User: The target is a DUF3240 domain-containing protein from Sphingomonadaceae.

Target sequence: MADVLLTIHCAPSDATMIARALRDATGVAVHEIGEAVHGHDFGDADTAEQVSGELRRSLLQLLVPQDRVDAALDAARTARRRLPMRWHAVAALASGRIE

Starting minibinder: HSGFSYEAAFQEVLALYRQVRQAEIDTGKAYVAVSDASPPSDPAAQEALRRLNATLNELDDTHDRLGEILVRLKAEIEEERRNQ

Here is the predicted structure of the unmutated complex.
């Protein structure tokens, strides 16, 4: 069974707590990247974000077996405090570690 | 400069908005650090976690209030532009 790359976009203020919850649920490392979102029609932006023009999210990524995705998403749902999350999962053709 | 400027006020409040957003981020990091470092049965650690969570809630509220101020200041800036 192929691993999937699970990506979650969340509020920056939640990123560390969501990452911890994902790590605890899946046992794998979670990568965090800060991001700026561009687009005047971004539907998840709150009013202050629309006025300031500063649309920021954190991107969390982890590589998990496909059968762990639902548990990971449930952990993220429980840990979320602010703003909606967007997510997607993409099948990995291969993965590994080079030392 | 001798007069009030809504644009200058907007920029000052935006700076505070950014600082509160960063404080939320840092408080969440502190919460996780305390949680990871301590046993679940440690009463002092559990009290610290409770206070950090309360602090996060207060920062969330402050973040929202600053956002509301930004919206009002933007409306005033737009009103000035229409009157010129």
């Amino acid at each position: 069974m192929a691993d999937v790359l699970l990506t979650i976009h969340c509020a920056p203020s939640d990123a560390t707590m969501i990452a911890r919850a994902l790590r605890d649920a899946t046992g794998v490392a979670v990568h965090e990247i800060g991001e700026a979102v561009h687009g005047h029609d971004f539907g998840d932006a709150d009013t202050a974000e629309q006025v300031s023009g500063e649309l920021r999210r954190s991107l969390l990524q982890l590589l998990v077996p496909q059968d762990r995705v639902d548990a990971a998403l449930d952990a993220a749902r429980t840990a979320r405090r602010r703003l909606p999350m967007r997510w997607h999962a993409v099948a990995a053709l291969a993965s590994g570690r080079i030392e | 400069h001798s007069g009030f400027s809504y644009e200058a006020a907007f920029q000052e409040v935006l700076a505070l908005y950014r600082q509160v957003r960063q404080a939320e981020i840092d408080t969440g990091k502190a919460y996780v650090a305390v949680s990871d470092a301590s046993p679940p049965s440690d009463p002092a650690a559990q009290e610290a976690l409770r206070r950090l969570n309360a602090t996060l809630n207060e920062l969330d509220d402050t973040h929202d209030r600053l956002g509301e101020i930004l919206v009002r200041l933007k409306a005033e800036i737009e009103e000035e532009r229409r009157n010129q």

Reply: All structures and outcomes discussed here are model predictions, and none is an experimental measurement.

User: What does D60Y/H63Q do in the first round?

Reply: Predicted binding is essentially unchanged, so the starting design remains the parent sequence. On the binder's second helix, Y60 still rests against target R82 but gives up the aspartate's salt bridges to R81 and R82, while Q63 loses the histidine's contact with R82. New contacts elsewhere, including binder L14 against target S52, may compensate.

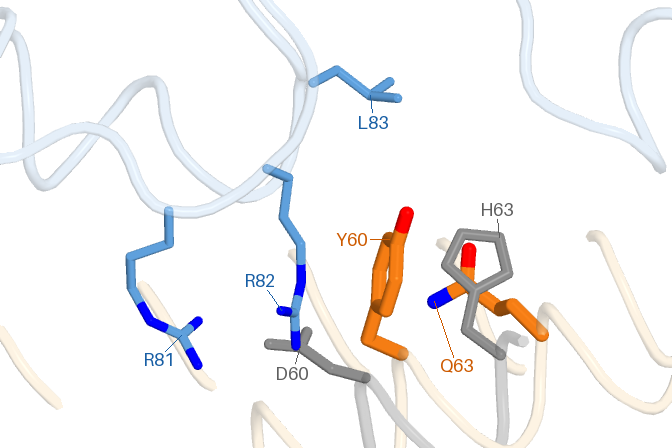
D60Y/H63Q near target R81 and R82, with old side chains in gray, new ones in orange and target residues in blue. The close-ups each come from a single predicted structure, whose polar contacts are dashed; the text follows the consensus of the predictions, so the two can differ.

User: What about L14K/V71L?

Reply: The modelled interaction gets much stronger, and this becomes the parent sequence. On the first helix, L14 only grazed target S52, whereas K14 hydrogen-bonds to its backbone and lies along S52 and E54. On the second, L71 reaches target V51 as well as T47. A long, positive side chain plausibly suits the backbone oxygen and nearby acid, though this round cannot separate the swaps.

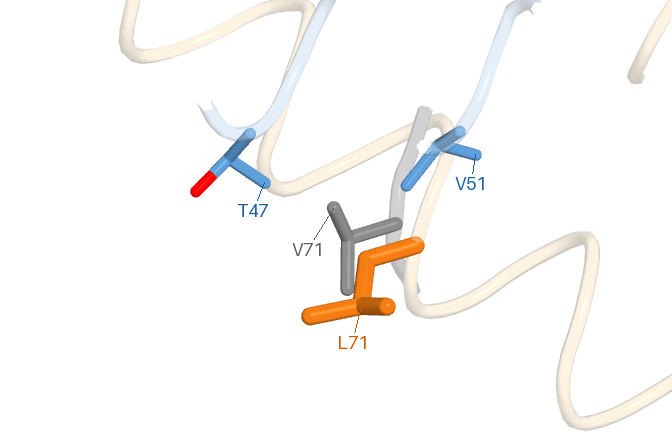
V71L beside target T47 and V51.

User: And K14L/R18Q?

Reply: This variant is predicted to bind worse and is dropped. Leucine cannot make the hydrogen bond to target S52, and Q18, a helical turn away, offers target E54 a hydrogen bond in place of a salt bridge. Less positive charge near that acid is a likely cause.

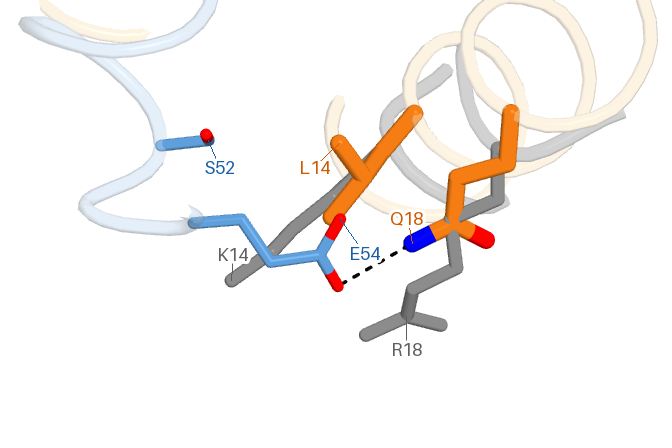
K14L/R18Q with target S52 and E54.

User: How does V32Q/L71K fare?

Reply: Predicted binding is reduced, so the parent sequence stays. Binder V32, on the first helix, nestles among target T16, M17 and R20, and glutamine loses the methionine. K71 still meets target T47 and V51, but brings a charge to a largely nonpolar contact. Either increase in polarity could be responsible.

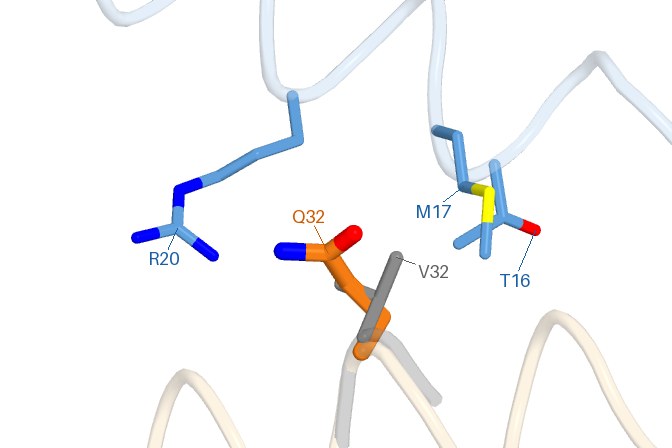
V32Q among target T16, M17 and R20.

User: What happens with R21Y/I25Y?

Reply: The pair is expected to reduce affinity and is not kept. Midway along the first helix, Y21 trades the arginine's salt bridge to target E54 for contact with P12, while position 25 shifts from target P12 to S13. The rings find surface to lean on, but apparently not enough to replace what is lost.

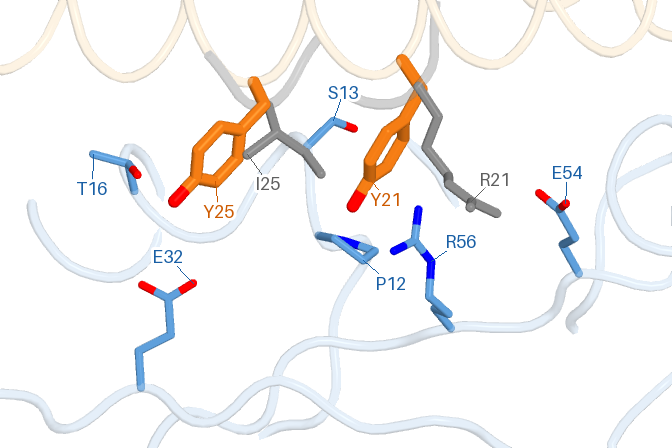
R21Y/I25Y near target P12, S13, E54 and R56.

User: What does Y31I do alone?

Reply: Predicted binding is improved, and I31 joins the parent sequence. The tyrosine, on the first helix, lay against target M17, whereas isoleucine has no lasting contact in this model. The contacts don't explain the gain.

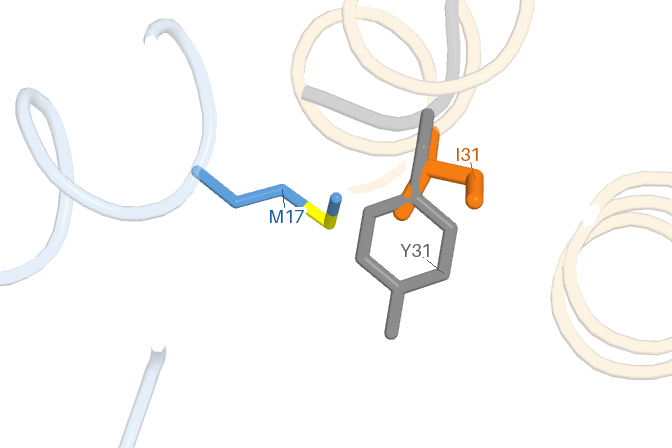
Y31I beside target M17.

User: How about V32Y/D36Q?

Reply: The modelled interaction gets weaker, so neither swap carries forward. Like glutamine earlier, tyrosine at 32 keeps target T16 and R20 but loses M17, hinting that compact valine fits best. A turn along, neutral Q36 forfeits the aspartate's salt bridge to target R20, which may also matter.

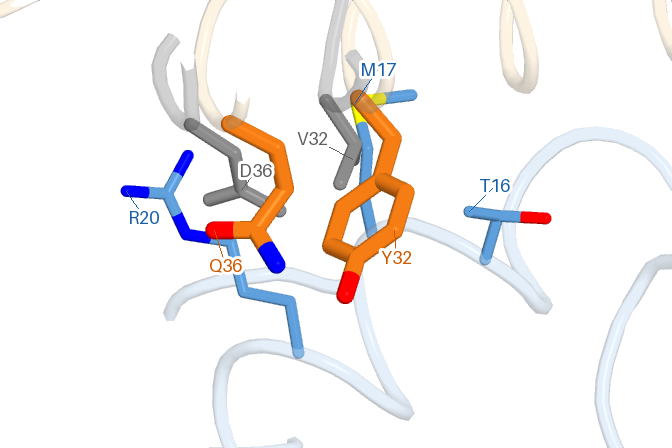
V32Y/D36Q with target T16, M17 and R20.

User: And R18G/E68Q?

Reply: Predicted binding stays about level, and the parent sequence is retained. Glycine removes binder R18's salt bridge to target E54, while position 68, on the second helix, only skims target T47 either way. R18 thus looks dispensable, perhaps because binder K14 and R21 also meet E54. That suggests losing lysine was the costlier part of K14L/R18Q.

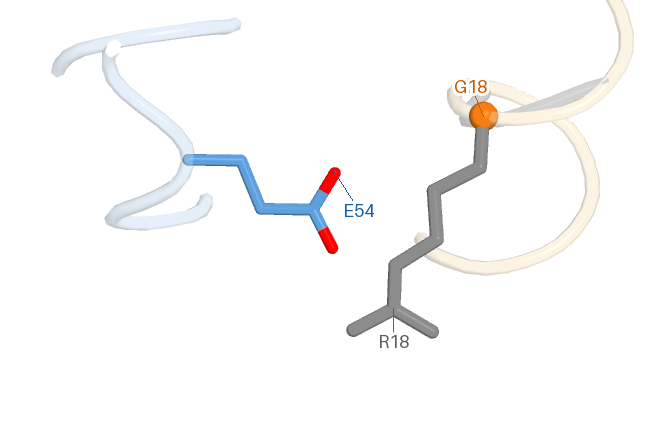
R18G beside target E54.

User: What comes of S35Q/L71V?

Reply: This design is predicted to bind better and becomes the parent sequence. On the first helix, Q35 lies against target R20 instead of hydrogen-bonding to it as serine did, and binder I31 now reaches target M17. The restored V71 keeps target V51 but lets go of T47. Closer packing around M17 and R20 may be the benefit, although neither swap is tested alone.

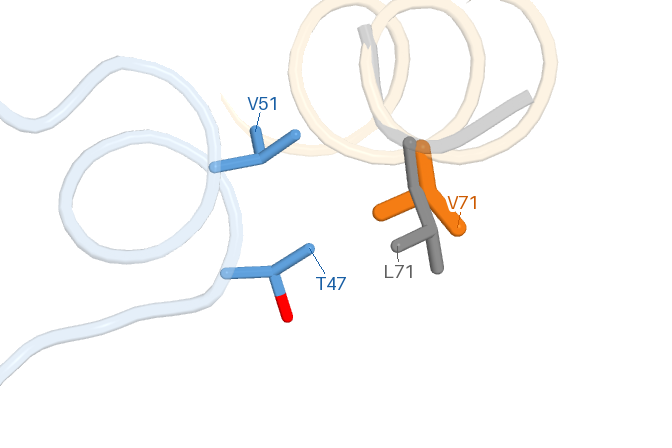
L71V next to target T47 and V51.

User: What about N57Y/L70I on the second helix?

Reply: Predicted binding is sharply reduced, and the pair is discarded. Position 57 only brushes target R81 before and after, but I70 meets target S52 where leucine met V51. Binder Y17 also leaves target A48, and binder H63 loses its hydrogen bond to target D46. Isoleucine branches nearer the backbone and may disturb how the helices sit, though the tyrosine could contribute.

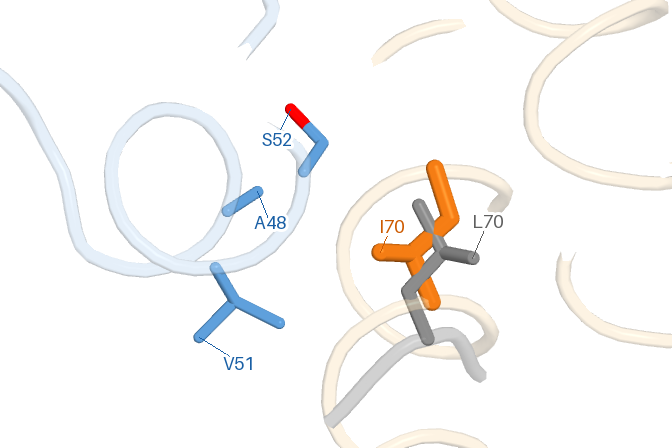
L70I near target A48, V51 and S52.

User: What is the effect of L56E?

Reply: The modelled interaction gets far weaker, so leucine stays. From the second helix, L56 presses against target M17 and R81, while glutamate hardly engages either. An acid might seem a natural partner for arginine, but this spot appears to need a nonpolar surface against the methionine and the arginine's carbon chain.

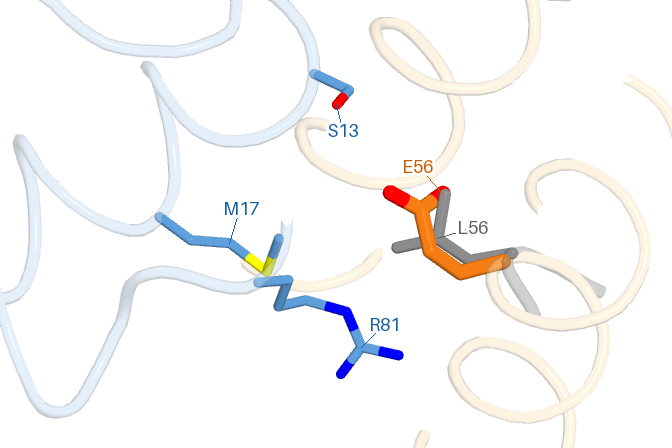
L56E among target S13, M17 and R81.

User: And D64S?

Reply: It is expected to reduce affinity and is set aside. Binder D64, on the second helix, forms a salt bridge with target R82 despite lying near the similarly charged target D46. Serine scarcely reaches R82, and the neighbouring binder H63 loses its hydrogen bond to D46. The bridge seems worth more than the repulsion costs.

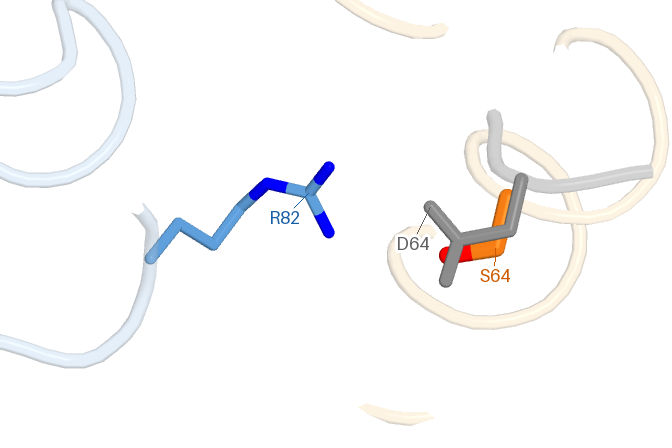
D64S beside target R82.

User: How does R21A/L70A compare?

Reply: It is predicted to bind worse than the parent sequence, which stands. A21 loses the salt bridge to target E54 and the contact with R56, while A70 is too short to cover target V51. Removing arginine also relieves a like-charge pairing with R56, but seemingly too little to offset the combined losses.

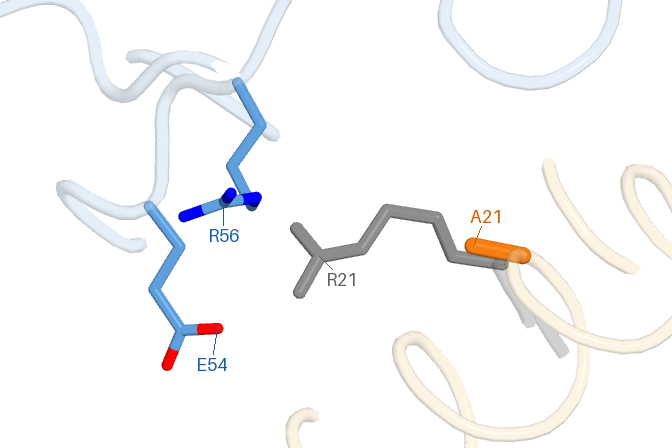
R21A with target E54 and R56.

User: What does L56Y/D64H give?

Reply: A large drop in predicted binding, so both swaps are rejected. Y56 keeps target M17 and R81 and adds hydrogen bonds to target S13 and D14. However, H64 loses the salt bridge to target R82, and binder D60 loses its own to R81. The new hydrogen bonds appear a poor exchange, and the larger ring may crowd the site.

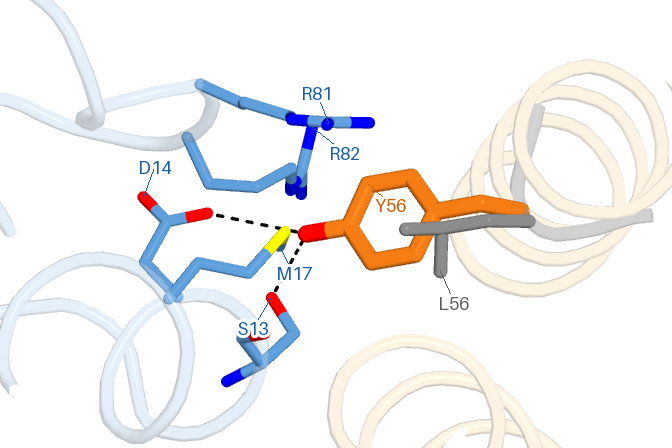
L56Y surrounded by target S13, D14, M17, R81 and R82.

User: What about I25W/G28S on the first helix?

Reply: This variant is predicted to bind much worse and goes no further. Tryptophan makes only glancing contact with target P12, where isoleucine sat snugly. G28 lies just within reach of target T16 and M17; serine there hydrogen-bonds to the backbone of target S13, while binder L56 loses M17. Even a small side chain may act as a wedge here, though tryptophan's bulk is another possible cause.

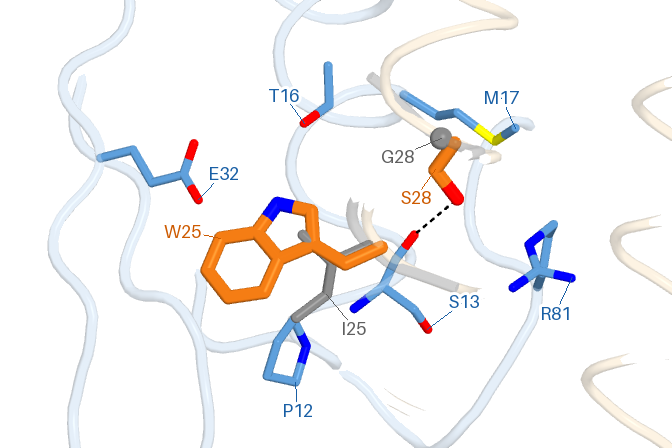
I25W/G28S near target P12, S13, T16 and M17.

User: And Q35E/H63Y?

Reply: Predicted binding is reduced, leaving the parent sequence in place. E35 adds a salt bridge to target R20, and Y63 keeps the hydrogen bond to target D46 while settling against D46 and A48. Binder I31 does lose target M17, but overall the contacts don't account for the decline.

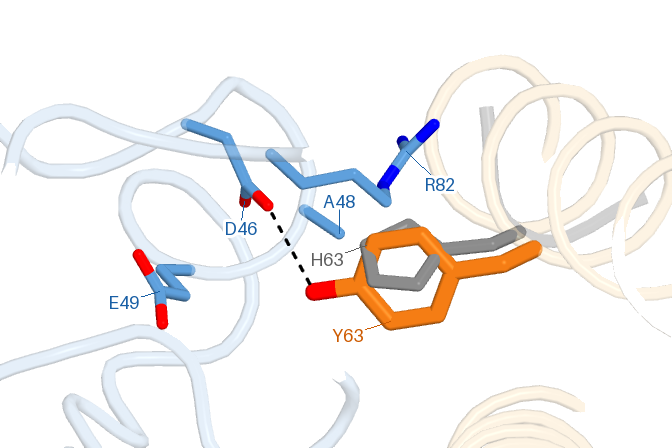
H63Y with target D46, A48, E49 and R82.

User: What does S5D do?

Reply: It makes no appreciable difference to predicted binding and is not adopted. Position 5 lies in a loop near the binder's N-terminus, where neither serine nor aspartate holds a contact with the target.

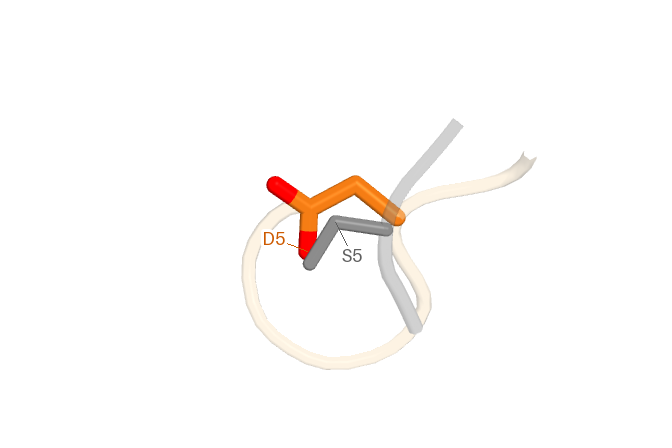
S5D, with no target residue close enough to draw.

User: How does G28Q/V71W turn out?

Reply: The modelled interaction gets much weaker, so the parent sequence holds. Q28 hydrogen-bonds to the backbone of target S13 and M17 and presses on D14 and M17, while W71 spans target T47 and V51. Yet binder V32 and L56 both lose M17. As with serine, a side chain at 28 may displace useful packing, although neither round isolates that position.

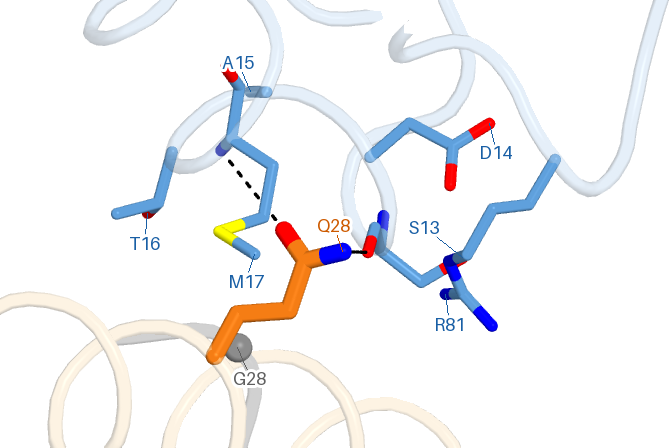
G28Q among target S13, D14, T16 and M17.

User: What about D64G?

Reply: This swap is expected to reduce affinity, and aspartate stays. Glycine loses the salt bridge to target R82; as with D64S, binder H63 also loses its bond to target D46, and binder L70 leaves target V51. The repeated pattern suggests D64 helps seat this stretch of the second helix.

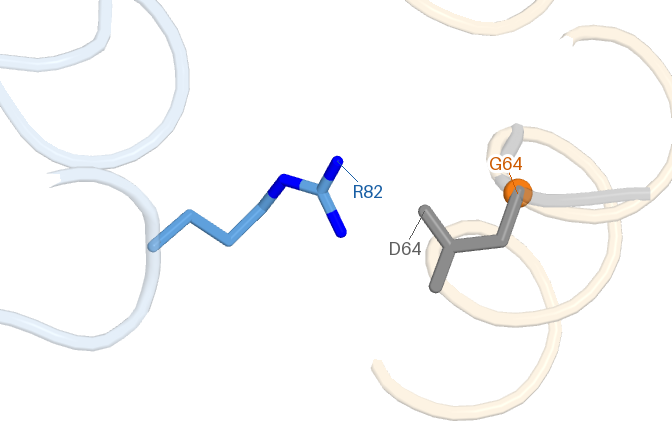
D64G beside target R82.

User: Which design is best overall?

Reply: The parent sequence from the S35Q/L71V round, which is predicted to bind far better than the start and has a confidently modelled interface. Its net changes are L14K/Y31I/S35Q.

Final sequence: HSGFSYEAAFQEVKALYRQVRQAEIDTGKAIVAVQDASPPSDPAAQEALRRLNATLNELDDTHDRLGEILVRLKAEIEEERRNQ

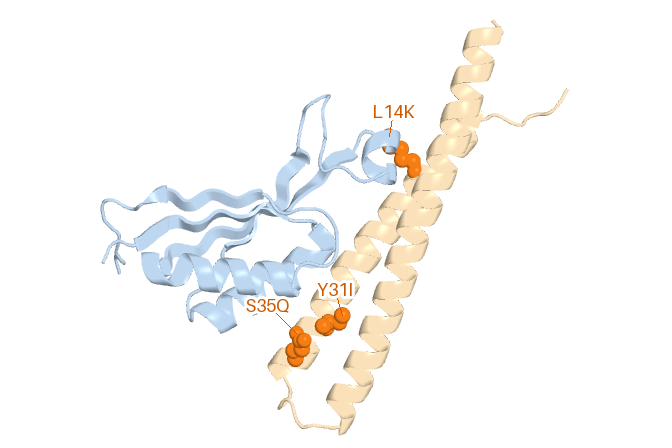
The whole final complex, with the target in pale blue, the binder in pale orange and side chains that differ from the start as orange spheres.

User: So what does this target want from a binder?

Reply: The predictions favor moderately sized nonpolar side chains flanked by complementary charges. Binder I31, V32 and L56 gather around target M17, with glycine at 28 apparently leaving them room, and binder I25 covers target P12. Binder F10, L70, V71 and K74 surround target V51.

On the polar side, they favor positive K14 and R21 facing target E54, with K14 also bonding to the backbone of target S52. Binder D64 is the best-supported acid, pairing with target R82. Binder E24 and D60 also meet target R82 and R81, though D60 seems more replaceable. Binder Q35 and D36 engage target R20, while positions 5, 18 and 68 look tolerant.

The predictions argue against an acid at 56 or losing the aspartate at 64. Paired swaps also caution, less directly, against any side chain at 28, large rings at 25 or 32, and replacing L70. Extra hydrogen bonds are not expected to help when they come at the cost of the packing around target M17 or the salt bridges to R81 and R82.